Designing a minibinder for BTB and MATH domain-containing protein 42

The starting design is an 83-residue minibinder that lays two helices against BTB and MATH domain-containing protein 42 from Ditylenchus destructor. All structures and outcomes here are computed predictions, untested by experiment.

Target sequence, possibly one domain of the protein: MLEYMYSGVVKNEVMEELAPNLLPLADKYIVISLKEMCEIFLASKLTTANVLEAAMFADRYSAAKLKKACINRFAIDGRAILQSREWEDLKIKDKDFANELLELMINDQPNFGDM

Starting binder sequence: MSREERRRELERLLRAYQFLQRWVREGQANLAAASRAVDATGSNSPLNRGRRQYISIRQSEAALIARLVAEDIAETRRQLRAL

Computed backbone of the complex, before any changes:
Amino acid sequence: MLEYMYSGVVKNEVMEELAPNLLPLADKYIVISLKEMCEIFLASKLTTANVLEAAMFADRYSAAKLKKACINRFAIDGRAILQSREWEDLKIKDKDFANELLELMINDQPNFGDM
Amino acid sequence: MSREERRRELERLLRAYQFLQRWVREGQANLAAASRAVDATGSNSPLNRGRRQYISIRQSEAALIARLVAEDIAETRRQLRAL
Repeated sequence: MLEYMYSGVVKNEVMEELAPNLLPLADKYIVISLKEMCEIFLASKLTTANVLEAAMFADRYSAAKLKKACINRFAIDGRAILQSREWEDLKIKDKDFANELLELMINDQPNFGDM
Repeated sequence: MSREERRRELERLLRAYQFLQRWVREGQANLAAASRAVDATGSNSPLNRGRRQYISIRQSEAALIARLVAEDIAETRRQLRAL
């Protein structure tokens, strides 16, 4: 990455407040380094409760790193997430995206060999 | 969405745009410094010609982004006033 364009450090307070608003703007204006910084930050805040909303957000704004982190989290916490109210809400709101997430989780799933 | 909830959303958006504006301005200052550094070498090598061209392209891009962000800030402020 060229150090003289977008090499600044973003304060944690700014990310805590603004990352969900900054990521769409960085995408809109193709500010790649800022978008990636926002994705890394939001990935670090993923929980079982928020991962589905984060996945929808990442898909909307082409945030590939965040989406991959959401899929990885879904693959790990899958039983809890599939039993959640958030999952039932997603199936009602956007059945096609819910199906896409299941397909992506299966393709990312760890080897069933438990040795 | 309530009017108060919409106001808070627009205020967060405005702060995000203002941060992006500062980010772009810092990038422009860094590009100007990089341009001066390349010029100070005095070299007309293919590497330095490539660096100058790259810096010039990025300067043009940054200027466009700065203008568009300023327009979006003005629009966001208009929307806040209309509430």

On the binder's first helix, W23 sits among target Y6, G8, V10, V31, L34 and M37, F19 rests against target V10, V14, L22 and L34, and R15 forms a salt bridge with target E17. Binder L20 joins I65, L68 and V69 of the second helix around target Y29. Binder D72 hydrogen-bonds to that tyrosine and pairs with target K28.

Trial 1. What would you expect Q18L, on the binder's first helix, to do to binding strength?

Result: Probably nothing, according to the prediction. Neither glutamine nor leucine makes lasting contact with the target here, so the added hydrophobic surface has no partner. The starting design remains the running best.

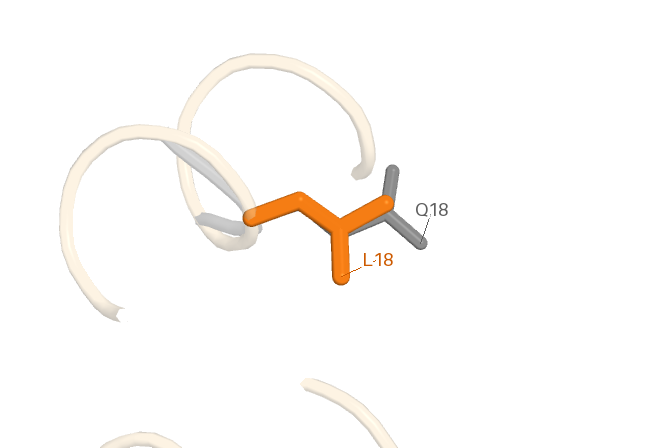
Binder mutation Q18L, with the old side chain gray and the new one orange; target residues, blue in close-ups, are too distant to appear here. Dashes in these pictures mark polar contacts in a single prediction; the discussion ignores those that don't recur across predictions.

Trial 2. How do G27D on the first helix and Y54F and D72N on the second affect affinity?

Result: Predicted affinity decreases, and the mutations are dropped. Binder N72 keeps the hydrogen bond to target Y29 but, being neutral, loses the salt bridge to K28. Binder F54 gives up tyrosine's contact with target L2, and position 27 merely grazes the target before and after. Three other binder residues also lose some packing. The missing charge pair is a plausible cause, though it is not tested alone.

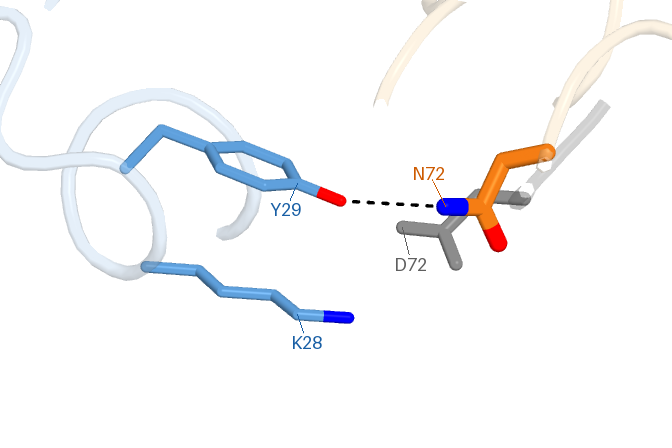
Binder mutation D72N beside target K28 and Y29.

Trial 3. True or false: A16W, N30E and A34M, all on the first helix, would favor binding?

Result: False; they are predicted to disfavor it strongly and are discarded. The variant cannot be placed reliably on the target. Binder A16 had fitted against target N21 and L22, whereas N30 only brushed the target and A34 had no regular partner. Tryptophan may be too large for the space alanine occupied.

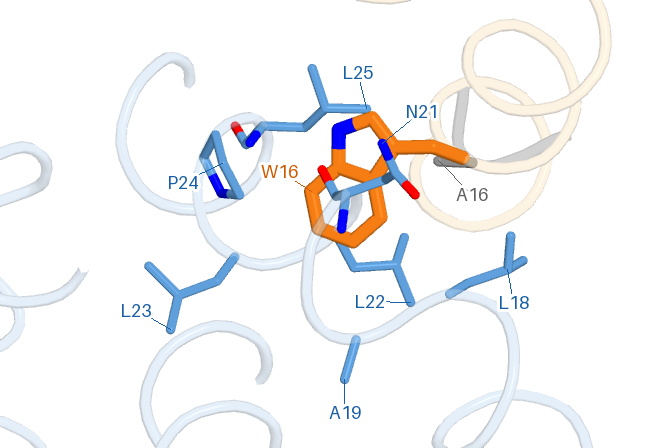
Binder mutation A16W, overlaid on the earlier pose, near target L18, N21, L22 and L25.

Trial 4. What, if anything, should the first-helix mutations W23F, V24I and S35R do to binding strength?

Result: They are predicted to strengthen it, and all three enter the running best. Binder F23 retains tryptophan's contacts with target Y6, V31, L34 and M37, while letting go of G8 and V10. Binder positions 24 and 35 make no consistent contact in either design. The smaller ring may fit this hydrophobic patch more comfortably, but the gain belongs to the three mutations together.

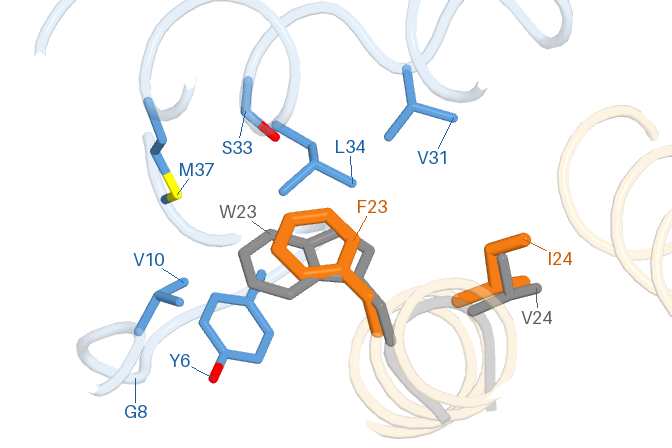
Binder mutations W23F and V24I with target Y6, G8, V10, V31, L34 and M37.

Trial 5. What is the effect on affinity of R15F and F23L on the first helix, with L68E on the second?

Result: Computed affinity falls sharply, so the running best stands. Of the five target residues around binder F23 or its neighbors' usual patch, only Y6 stays in contact with L23; target V31, L34 and M37 are released. Binder F15 lies against target E17 and L18 but cannot form arginine's salt bridge, and binder E68 scarcely reaches target Y29, where leucine had packed. New contacts with target L2 and M5 apparently do not make up for these losses.

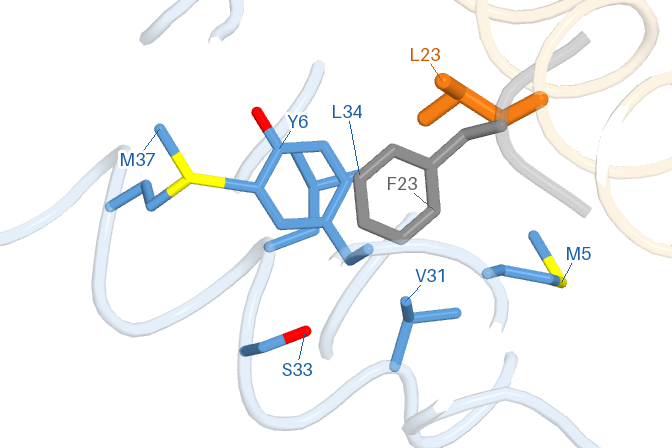
Binder mutation F23L with target Y6, V31, L34 and M37.

Trial 6. True or false: relative to the running best, F23N, E26F and G27K on the first helix would favor binding?

Result: False; modelled binding is far worse, and none is kept. No dependable bound arrangement emerges. Previously, binder F23 covered the hydrophobic patch, E26 leaned on target Y6, and G27 skimmed target Y4 and M5. Small, polar asparagine is probably a poor substitute for the ring, and the two larger side chains may add crowding.

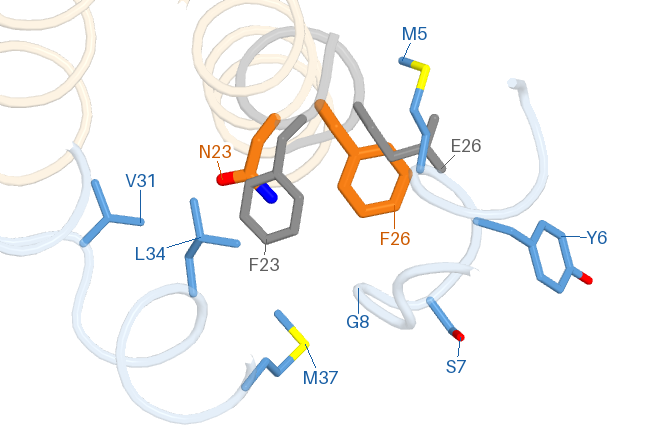
Binder mutations F23N and E26F with target M5, Y6, V31, L34 and M37.

Trial 7. Would you expect R51K, on the second helix, to change binding strength?

Result: Probably not; the prediction is about the same, and arginine stays. The mutation preserves the positive charge at a position where neither side chain engages the target.

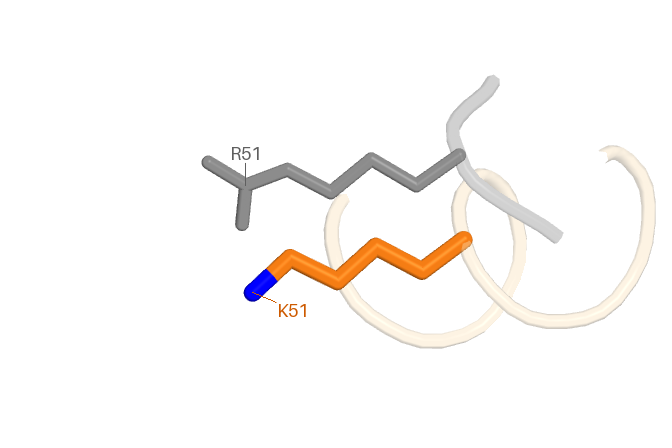
Binder mutation R51K, with no target residue near enough to draw.

Trial 8. How does F19A, on the first helix, affect affinity for the target?

Result: Predicted affinity increases, and F19A joins the running best. Phenylalanine touched target V10, V14 and L22, while alanine reaches only L22. Elsewhere, binder F23 gains target V10 and binder Y17 gains a hydrogen bond to target K28, although binder A16 and L31 each lose a contact. Removing bulk may let the helix settle more favorably, so a residue with many contacts is not necessarily the best fit.

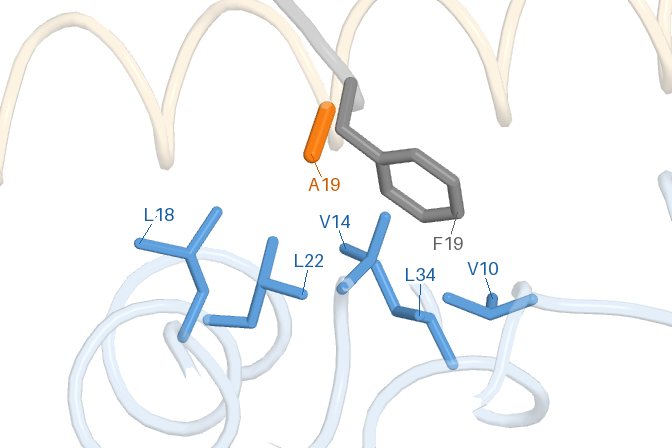
Binder mutation F19A with target V10, V14, L18, L22 and L34.

Trial 9. True or false: G27A, on the first helix, would favor binding?

Result: False; predicted binding is unaffected, and glycine stays. Glycine lightly brushes target M5, Y6 and S7, and alanine brushes only Y6. Alanine generally suits helices better, but its methyl group finds little to hold here.

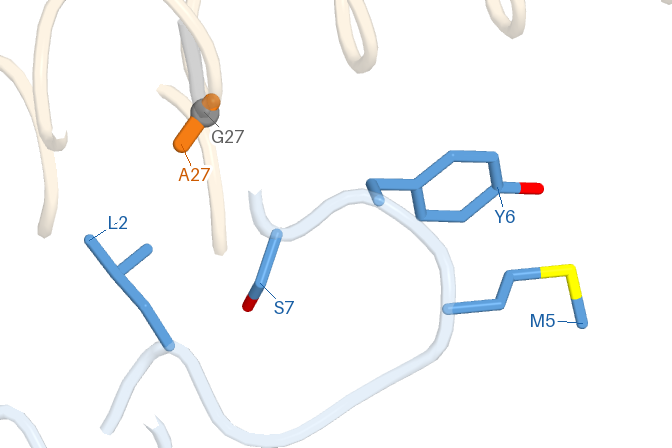
Binder mutation G27A near target L2, M5, Y6 and S7.

Trial 10. What would L20W on the first helix, with E61L and V69Y on the second, do to binding strength?

Result: They are expected to weaken it greatly and are set aside. The variant's position on the target is uncertain. In the running best, binder L20 and V69 both press against target Y29, and binder E61 meets target L2. Two large aromatic replacements could overcrowd the space around that tyrosine, though E61L may also contribute.

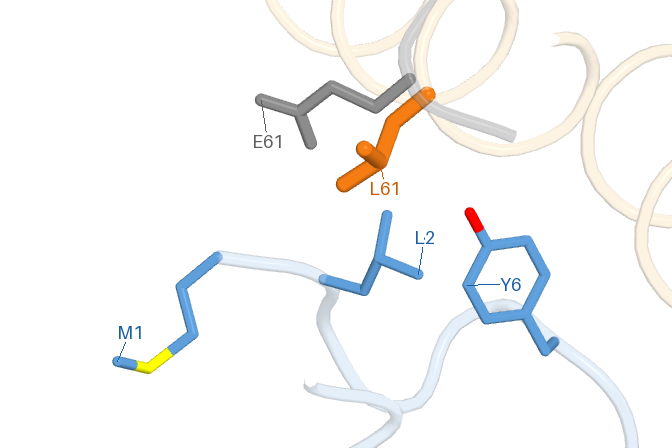
Binder mutation E61L, overlaid on the earlier pose, near target M1, L2 and Y6.

Trial 11. What happens to affinity with R15W and I24E on the first helix and E61I on the second?

Result: Computed affinity shows no discernible change, and the running best stays. Binder W15 trades the salt bridge for packing against target E17, still touching L18. Binder position 24 remains marginal, and I61 loses glutamate's contact with target L2. New contacts elsewhere with target Y6 and V9 may compensate. The salt bridge to target E17 thus appears dispensable in this setting.

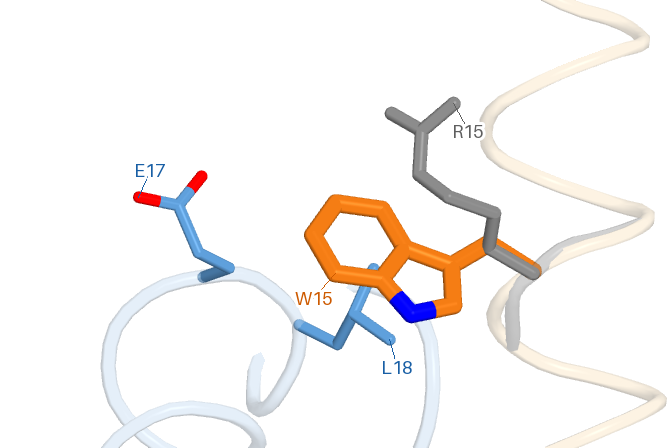
Binder mutation R15W beside target E17 and L18.

Trial 12. True or false: F23L on the first helix, with I55L and D72V on the second, would favor binding?

Result: False; the prediction is much worse, and the set is rejected. No trustworthy pose is found. Binder I55 had no stable contact, but the other mutations remove both the ring on the hydrophobic patch and the carboxylate that held target K28 and Y29. Losing these two anchors together is the likely explanation.

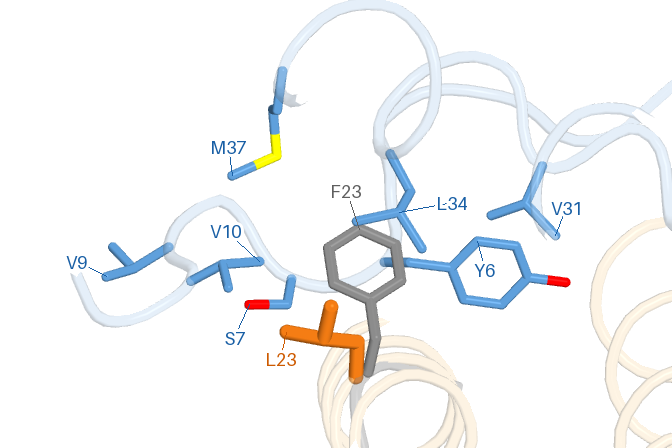
Binder mutation F23L, overlaid on the earlier pose, with target Y6, V10, V31, L34 and M37.

Trial 13. What do you expect R12N and A19T on the first helix, plus L68F on the second, to do to binding strength?

Result: Probably nothing, as modelled, and they are not adopted. Binder N12 loses arginine's hydrogen bonds to target N21 and the backbone of E17. Binder T19 keeps target L22 and adds V14, while binder F68 covers target Y29 as leucine did. Gains and losses may cancel, and threonine seems small enough for its site.

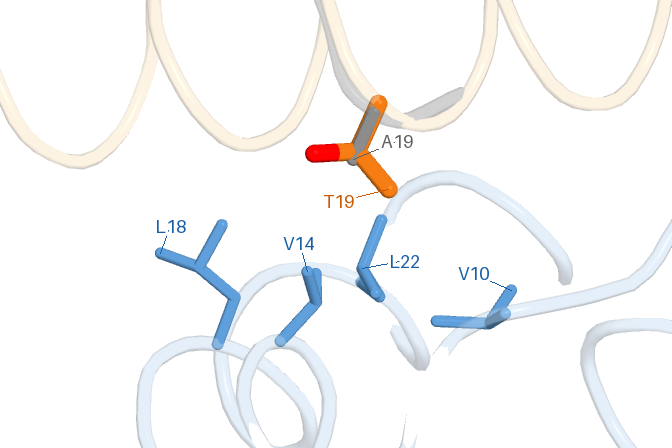
Binder mutation A19T with target V10, V14, L18 and L22.

Trial 14. How does F23I, on the first helix, affect affinity?

Result: Predicted affinity decreases, so phenylalanine stays. Isoleucine holds target Y6 and L34 but loses V10, V31 and M37. This single mutation isolates binder position 23 and suggests that hydrophobicity is not enough: the patch seems to need the breadth of an aromatic ring.

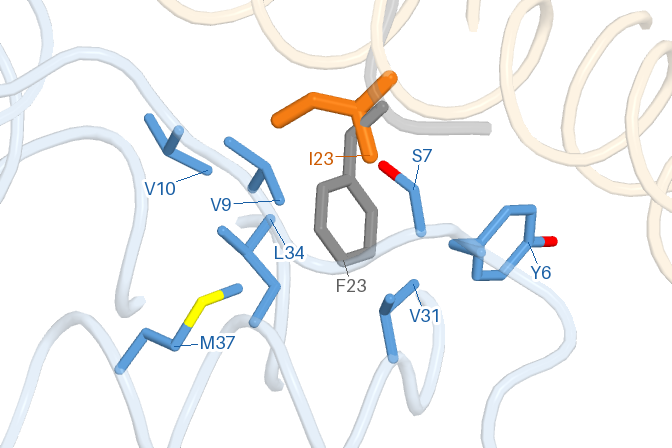
Binder mutation F23I with target Y6, V10, V31, L34 and M37.

Trial 15. True or false: I24V, which restores a starting residue on the first helix, would favor binding?

Result: False; modelled binding is about the same, and isoleucine is retained. Isoleucine just grazes target Y6, and valine has no lasting contact. This suggests that V24I contributed little in trial 4.

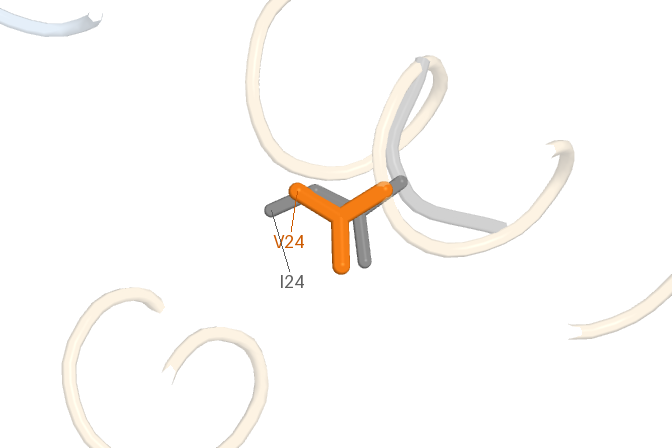
Binder mutation I24V, with no target residue close enough to show.

Trial 16. What should L31I on the first helix, with R58Y and E61Q on the second, do to binding strength?

Result: Probably nothing, by the prediction, leaving the running best unchanged. Binder Y58 settles against target M5 and Y6, whereas arginine only skimmed this region. Meanwhile, binder I31 loses target M5 and binder Q61 loses target L2. Packing near the start of the target chain seems redistributed without net benefit.

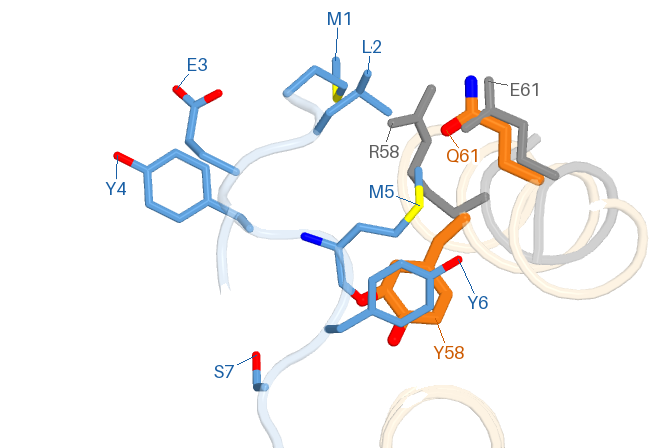
Binder mutations R58Y and E61Q near target M1 through S7.

Trial 17. What effect does R12M, on the first helix, have on affinity?

Result: No discernible effect is predicted, and arginine stays. Methionine still lies against target N21 but gives up the hydrogen bonds to it and to the backbone of target E17. As in trial 13, these bonds appear to add little, perhaps because water can satisfy the same groups.

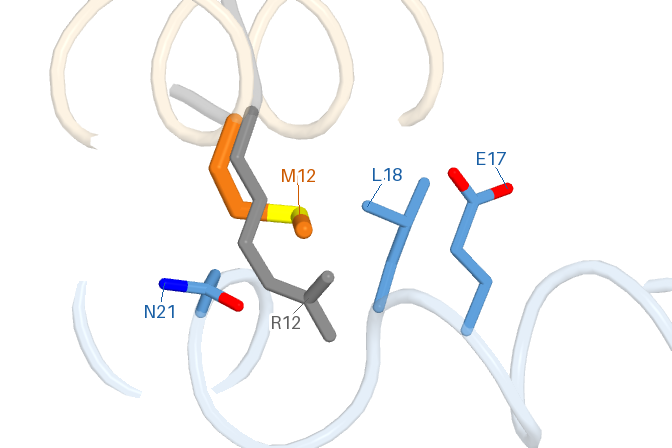
Binder mutation R12M beside target E17, L18 and N21.

The best design overall comes from trial 8 and carries F19A, W23F, V24I and S35R. It is predicted to bind better than the starting design, and its interface is modelled with confidence.

Final binder sequence: MSREERRRELERLLRAYQALQRFIREGQANLAAARRAVDATGSNSPLNRGRRQYISIRQSEAALIARLVAEDIAETRRQLRAL

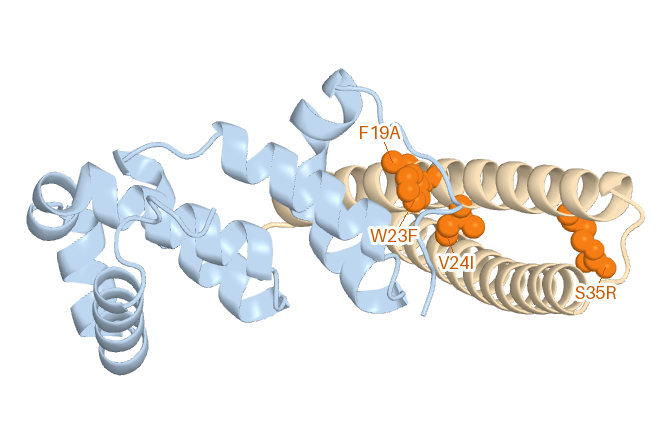
The whole final complex, with the target pale blue, the binder pale orange and the side chains that differ from the start as orange spheres.

The predictions favor an aromatic ring at binder position 23, with phenylalanine spanning target Y6, V10, V31, L34 and M37. Isoleucine there is worse on its own, and every combination containing leucine or asparagine there fares much worse. One helical turn away, binder position 19 favors a small residue against target L22: alanine beats phenylalanine, and threonine appears tolerated.

Around target Y29, the predictions favor aliphatic side chains at binder positions 20, 65 and 69, leucine or phenylalanine at 68, and aspartate at 72 to pair with target K28. This advice is less certain, because it rests on contacts and combined mutations. With the same caution, avoid large rings at binder positions 16, 20 and 69, a negative charge at 68, and loss of the charge at 72. Binder positions 12, 15, 18, 24 and 51 each accept some substitution with little predicted effect.